A lone methionine, set on a helix among acidic side chains, marks the binding site on the DUF6894 domain-containing protein from Rhizobium. The site also takes in neighboring strands and a loop of consecutive carboxylates. The binder is a nanobody, and both chains are numbered sequentially, without an antibody numbering scheme. All structures are modeled, so every effect on binding is a prediction rather than a measurement.

Target sequence: MTTFYFATKDRETVLDDDEGQDLPDLISAVDEAKRILAEMALDGIPNKNGECLAVEIARSDRIPVVRLTLTTEITYLALKDDAT

Starting nanobody: QVQLQESGGGLVQPGGSLRLSCAASGFTFSRYTMSWVRQAPGEGREWVSDISFRKGRMFYADSVKGRFTIARDNVKNTLYLLMDSLKSDDTAVYYCARGKPYSRPHAENISHWGQGTQVTVSS

Structure prediction before any mutation:
Amino acid sequence: MTTFYFATKDRETVLDDDEGQDLPDLISAVDEAKRILAEMALDGIPNKNGECLAVEIARSDRIPVVRLTLTTEITYLALKDDAT
Amino acid sequence: QVQLQESGGGLVQPGGSLRLSCAASGFTFSRYTMSWVRQAPGEGREWVSDISFRKGRMFYADSVKGRFTIARDNVKNTLYLLMDSLKSDDTAVYYCARGKPYSRPHAENISHWGQGTQVTVSS
Repeated sequence: MTTFYFATKDRETVLDDDEGQDLPDLISAVDEAKRILAEMALDGIPNKNGECLAVEIARSDRIPVVRLTLTTEITYLALKDDAT
Repeated sequence: QVQLQESGGGLVQPGGSLRLSCAASGFTFSRYTMSWVRQAPGEGREWVSDISFRKGRMFYADSVKGRFTIARDNVKNTLYLLMDSLKSDDTAVYYCARGKPYSRPHAENISHWGQGTQVTVSS
């Protein structure tokens, strides 16, 4: 068991984690960060290119070791035939 | 240490209004989706409402939609429940609750409750 700290970030807000969470390993911490990103996305996914939701994982030294990001890309497919 | 303290309950007539407050301390309030739950005499606990940690998205049980409003103040570390058009069926002890950080609370995931505040609706 290792204590991991999860900071959350979006365009407007950075929330540090002063509590930590005990997890078996870094793989488990990455899975937890994915869950946190999913909870953040329920309130709204990023709506502009270059914006992201992020979770950074650190151990007891509070130095980030993994960063997970979630972005949205909108690509408009051709609605009419493009001869080129 | 995590502390949740509800207040604002009381005796009110049907159709009346109350505002409940929950003072939170001992944790970073803004990291938690917060809930109100209630327990009527002889009943199990019933989920009432959630307010999400990031953007304050609000969720309500069908029995209270349109009558109750959940709110939070992350500066004052306070959760609110504004109750309008109260009915006798709303008589219960109301608790504010939290679970794990970033998670919507569920009965299985709620780890902390306050002591509750009594709401009694009678004519």

In the starting complex, the binder's CDR1 faces the acidic loop at D17, D18 and E19, and its CDR2 covers the helix end around M40 and D43. Y102 of CDR3 lies against target T8 and I36. Each variant is built on and compared with the reference, the best design so far, which is initially the starting nanobody. Mutations carry forward only when a variant becomes the reference.

F53P+K100R+S103Q in the binder is expected to lower affinity for the target. Binder F53 rests on target E39 and M40, whereas the smaller proline only grazes D43. In CDR3, R100 gains a salt bridge to target D17 and a hydrogen bond to the G20 backbone, while Q103 trades the serine's bond to R35 for packing on I36. The binder also docks differently, so no single exchange can be blamed.

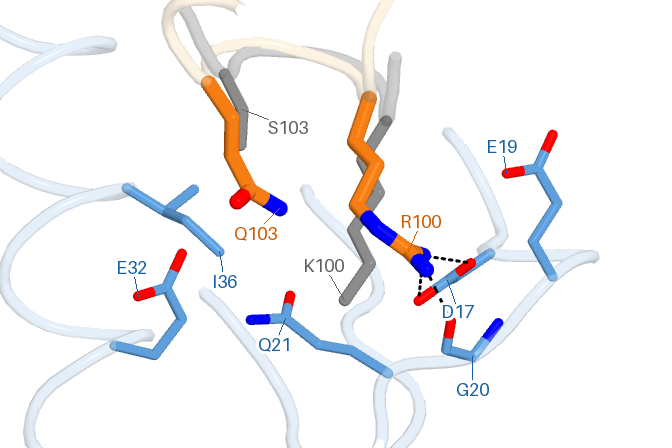
K100R+S103Q near target D17, G20 and I36, with the old binder laid onto the new pose, old side chains in gray, new ones in orange and target residues in blue. Only one of the repeated predictions is pictured each time, with dashes for its possible hydrogen bonds; the description keeps to bonds found in a majority of the models.

The binder bearing R54Y+K55Y is predicted to engage the target less tightly than the reference does. These CDR2 residues originally form salt bridges with target D10 and E12, respectively, and R54 also hydrogen-bonds to the backbone of M40 and G44. The variant has no reliable placement, perhaps because neutral rings cannot replace charge pairing on this acidic surface.

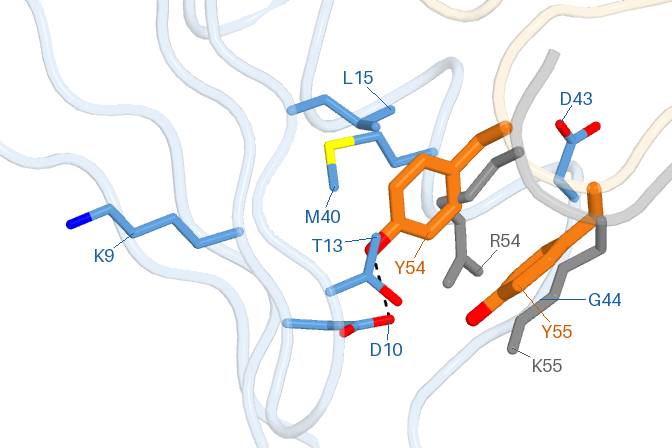
R54Y+K55Y beside target D10, M40, D43 and G44.

Predicted binding under R54S+G56R+K100R is impaired. Serine is probably too short to span target D10 and the helix end as binder R54 does. The new arginines, at positions that previously made little or no contact, apparently fail to compensate in this background, although the docking is too uncertain to show where they point.

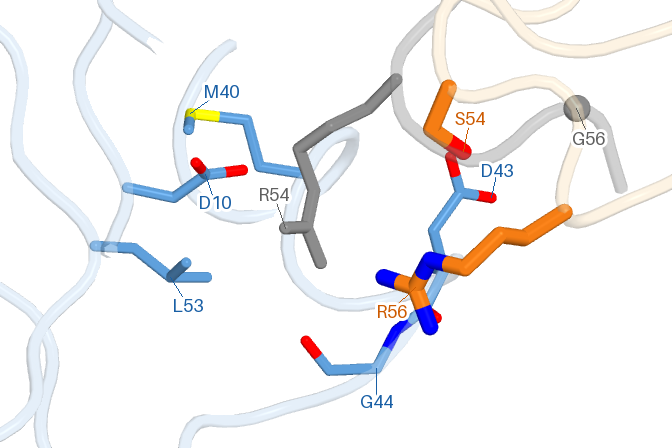
R54S+G56R laid onto the earlier design's pose, near target D10, M40 and D43.

With R31I+Y32N+R57H in place, the binder is expected to bind the target worse. In the reference, binder R31 pairs with target D17 and E19, Y32 hydrogen-bonds to E19, and R57 bonds to the L42 backbone. No dependable complex emerges for the variant. Disturbing polar contacts in two binder loops at once is a plausible cause.

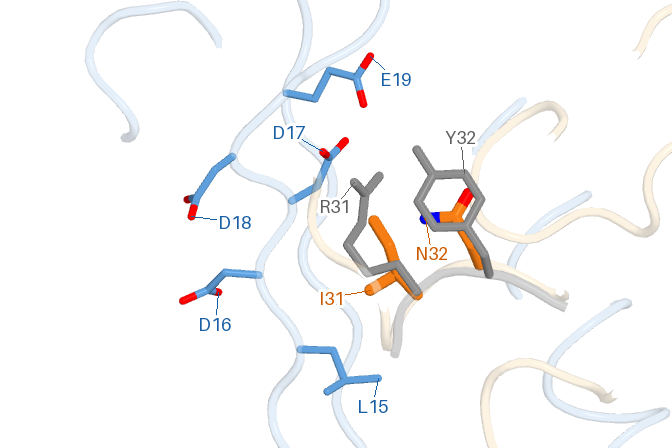
R31I+Y32N facing the target stretch from L15 to E19.

Y102F+S103D in the binder is expected to reduce affinity. Phenylalanine lacks the hydroxyl with which binder Y102 can bond to the backbone of target F6. Aspartate replaces a serine bonded to target R35, and although it could pair with that arginine, it also brings negative charge toward an acidic helix. Both explanations are inferences, since the variant's orientation is unresolved.

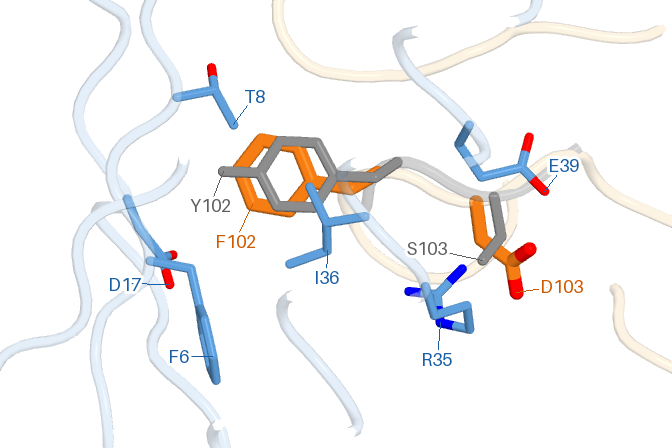
Y102F+S103D among target F6, T8, R35, I36 and E39.

The binder bearing R54Q+K55H is modeled as engaging the target less tightly than the reference. Both replacements can form hydrogen bonds, but neither offers a dependable positive charge to target D10 and E12. The variant finds no settled position, suggesting that polarity alone does not substitute for the original salt bridges.

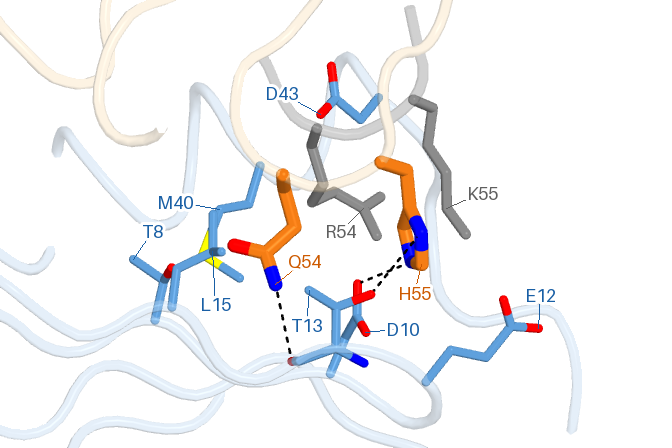
R54Q+K55H near target D10, E12, M40 and D43.

Binding under F27Y+G56K+Y102W is predicted to be impaired. Binder F27 and G56 only brush target E19 and D43, whereas Y102 fits against both strand and helix. A bulkier indole without the tyrosine hydroxyl may suit that space poorly, but the new contacts cannot be assigned and the other two mutations may contribute.

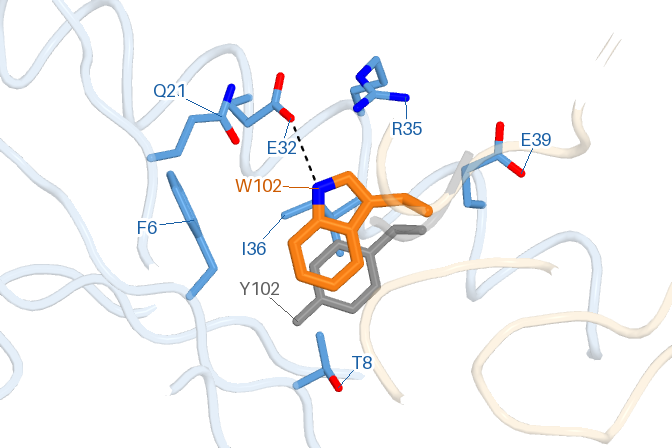
Y102W with target F6, T8, R35 and I36.

With S30G+R57F+R104I in place, the binder is expected to bind about as well as the reference. Binder F57 exchanges a hydrogen bond to the target L42 backbone for packing on L42 and D43. I104 lies against the same pair and bonds through its backbone to E39, which R104 scarcely reaches. Position 30 stays marginal to target L15. Elsewhere, binder R31 and K55 lose their salt bridges to E19 and E12, possibly canceling the added packing. The mutations are not retained.

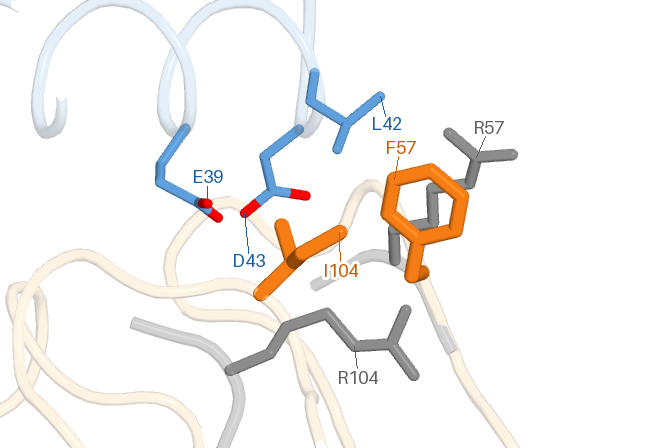
R57F+R104I beside target E39, L42 and D43.

R54S+K55G in the binder is expected to lower affinity for the target. Shortening both side chains removes the charges that pair with target D10 and E12, along with much of the surface available to cover D43. Glycine may also loosen CDR2, though the modeled complex is too uncertain to confirm this.

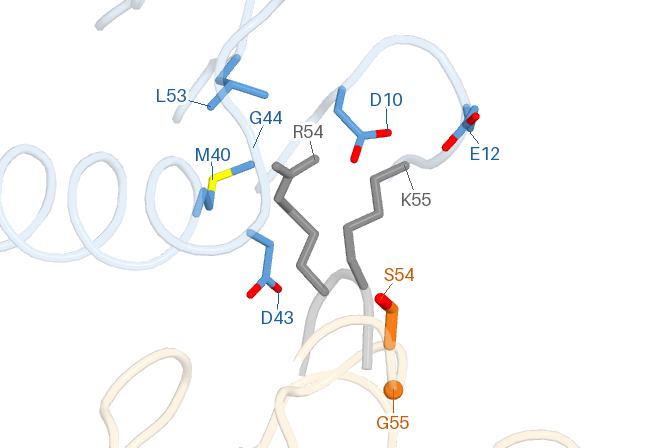
R54S+K55G superimposed on the earlier design's pose, with target D10, E12 and D43.

The binder bearing F53P+R54S is predicted to hold the target less tightly than the reference does. It gives up both the ring lying on target E39 and M40 and the arginine linking D10 to the helix end. No trustworthy docking results, and the two small replacements may leave CDR2 with too little contact.

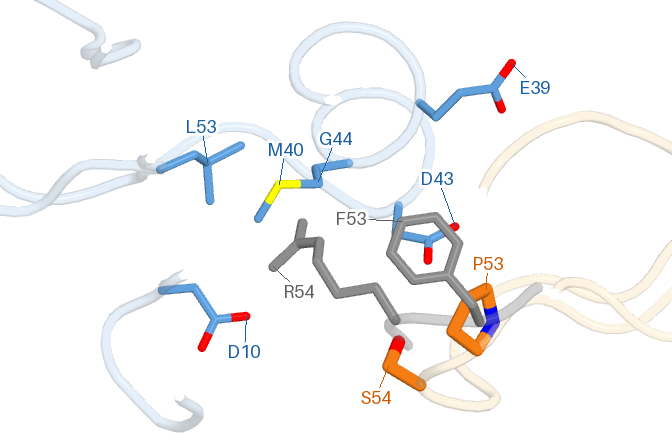
F53P+R54S laid onto the earlier design's pose, near target D10, E39, M40 and D43.

Computed binding under T28K+R104H is impaired. Binder T28 originally hydrogen-bonds to target D18, and R104 lies at the fringe of E39. Lysine might seem suited to the acidic loop, but the variant cannot be placed reliably, and the contacts do not explain the result.

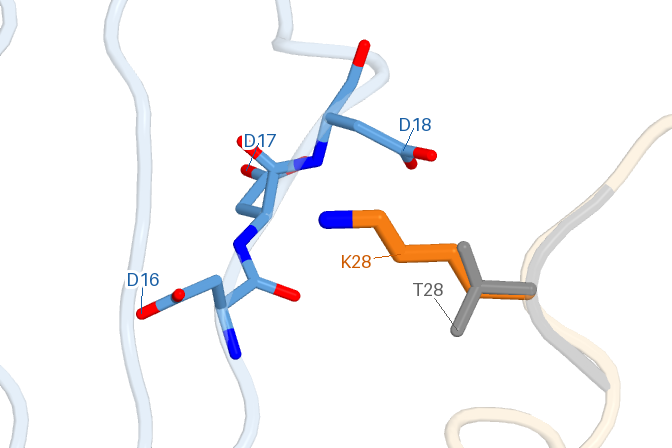
T28K superimposed on the earlier design's pose, beside target D16, D17 and D18.

With R31K+Y32K+Y102L in place, the binder is predicted to bind far worse. The lysines keep CDR1 positive opposite target D17 and E19, yet no convincing complex forms. Both tyrosines are gone, one from target E19 and the other from F6, T8 and I36, which suggests that charge cannot make up for their shape and hydrogen bonding.

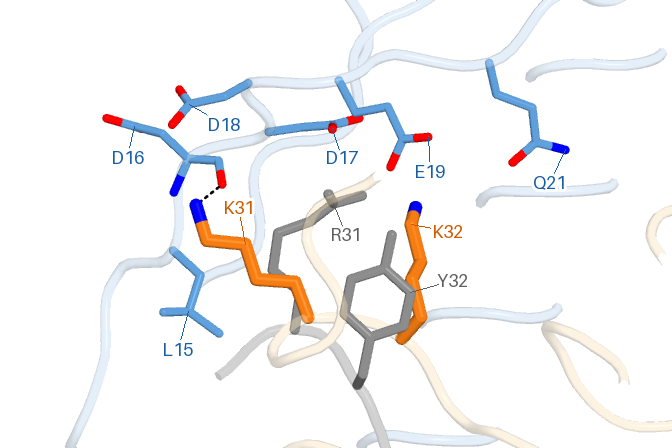
R31K+Y32K facing target D16, D17, D18 and E19.

R31N+P101I+S103Q in the binder is expected to raise affinity greatly. Binder N31 replaces the arginine's salt bridges with a hydrogen bond to the target D16 backbone. I101 packs against D17, whereas proline only skims R35. Q103 gives up the serine's bond to R35 but reaches E32 and lies along I36 and E39. In addition, binder R98 pairs with target E19, F53 meets L15, and Y102 gains packing on F6. A closer fit of CDR3 may underlie the gain, although no mutation is tested alone. This variant becomes the reference.

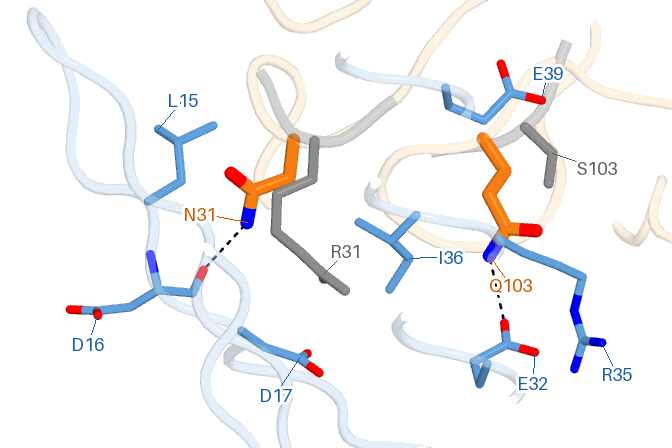
R31N+S103Q with target D16, E32, R35, I36 and E39.

The binder bearing T33Y+K100R is predicted to engage the target far less tightly than the new reference does. In that reference, binder T33 has no stable contact and K100 forms a salt bridge with target E32. Arginine keeps the charge, so added bulk at either position may be responsible, but the variant's placement is too doubtful to tell.

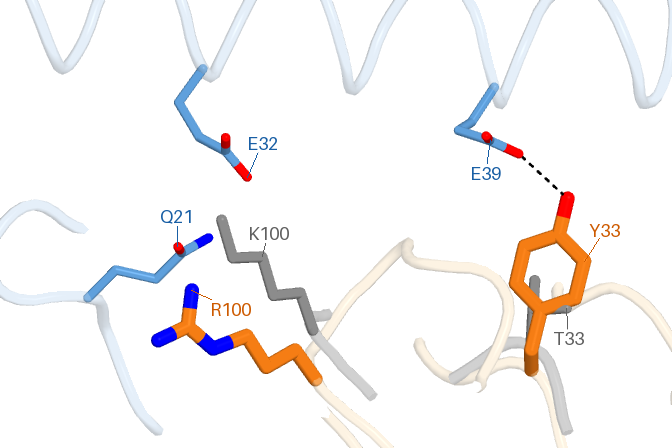
T33Y+K100R near target Q21, E32 and E39.

Predicted binding under T33Y+F53P is improved. Binder Y33 hydrogen-bonds to target E39, which threonine does not engage, while P53 abandons the phenylalanine's packing on L15 and only brushes D43. The binder shifts, bringing T28 and S30 onto target L15 and moving the T28 hydrogen bond from D18 to the D16 backbone. Binder Y32 and R54 lose their bonds to E19 and the M40 backbone. Each mutation appears earlier in unfavorable combinations, so context seems to matter, and removing one ring may make room for the other. Both carry forward into the new reference.

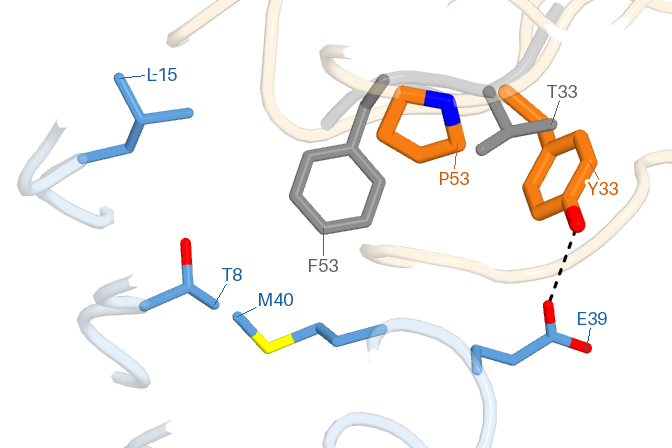
T33Y+F53P among target T8, L15, E39 and M40.

With R54S+G56R+K100R in place, the binder is expected to bind about the same as this reference. Binder R54, which now spans target T8, D10, T13 and L15, gives way to a serine that hydrogen-bonds to D43. Unlike the glycine it replaces, R56 bonds to the D43 backbone, though it approaches the like charge of target R11. R100 adds a hydrogen bond to the existing packing on Q21, and binder R57 pairs with E39. These gains may explain why a set unfavorable in the starting nanobody is tolerated here. The reference is unchanged.

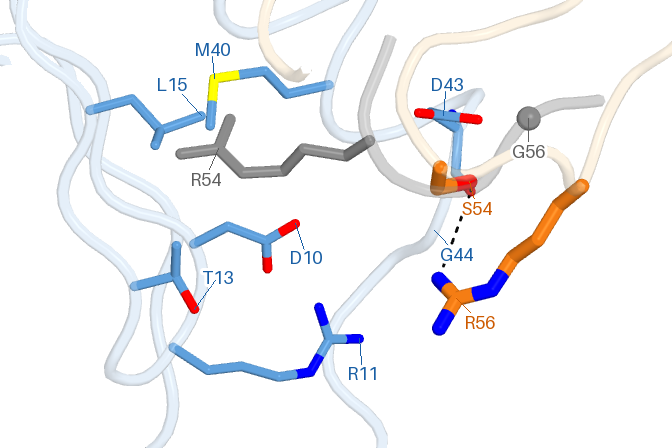
R54S+G56R near target D10, R11, T13 and D43.

Y32R+K100R in the binder is expected to lower affinity sharply. Binder R32 forms a salt bridge with target E19, which the tyrosine hardly contacts in the reference. R100 leaves Q21 to pair with E32 but comes close to the positive R35. Meanwhile, binder N31 and R54 lose their hydrogen bonds to target T8. Repulsion and a loosened hold on the strand plausibly outweigh the new salt bridges.

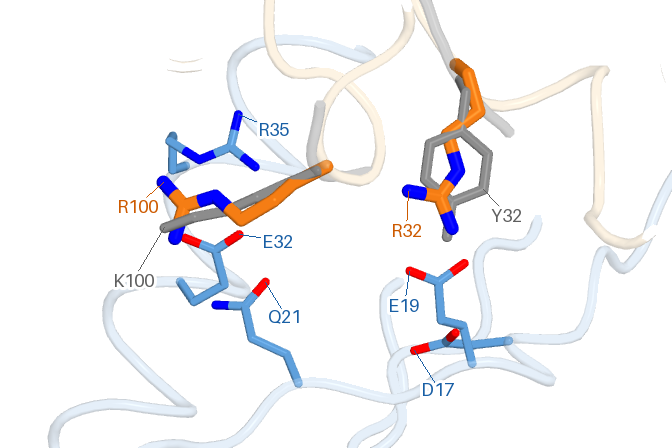
Y32R+K100R with target E19, Q21, E32 and R35.

The best design overall carries R31N+T33Y+F53P+P101I+S103Q. It is predicted to bind far better than the starting nanobody, and its interface is modeled with moderate confidence.

Final nanobody: QVQLQESGGGLVQPGGSLRLSCAASGFTFSNYYMSWVRQAPGEGREWVSDISPRKGRMFYADSVKGRFTIARDNVKNTLYLLMDSLKSDDTAVYYCARGKIYQRPHAENISHWGQGTQVTVSS

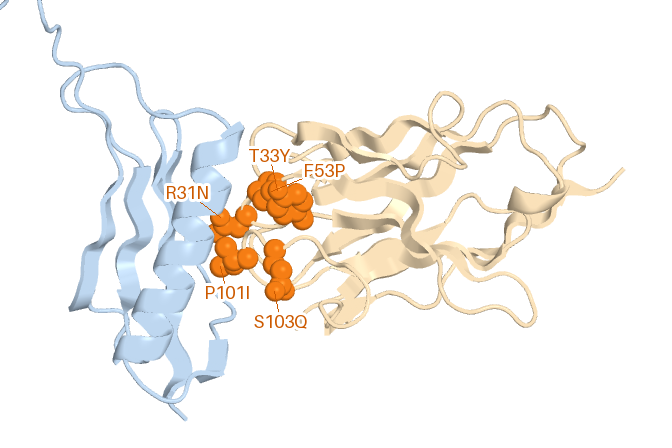
The whole final complex, with the target in pale blue, the binder in pale orange and side chains that differ from the start as orange spheres.

The predictions favor a binder that joins the target's strands to its helix through packing and hydrogen bonds. In CDR1, small polar residues at 28, 30 and 31 cover target L15, with T28 and N31 bonding to the D16 backbone and T8. Tyrosine at 33 reaches target E39 and is favored together with proline at 53. In CDR3, hydrophobic I101 and aromatic Y102 rest on target I36 and bond through their backbones to R35, with Y102 also covering T8, E39 and M40. Glutamine at 103 belongs to the favored set but has no steady contact in the final model. Long basic side chains suit particular places: binder R54 at target D10, R98 at E19, K55 against D43 and K100 against Q21.

The predictions disfavor adding positive charge merely because the target is acidic, especially near its R35. Every variant replacing binder Y32, K55 or Y102 fares worse, and neither replacing R54 nor introducing K100R ever accompanies a gain. Because all mutations are tested in groups, these preferences apply most securely to the combinations and backgrounds in which they are modeled.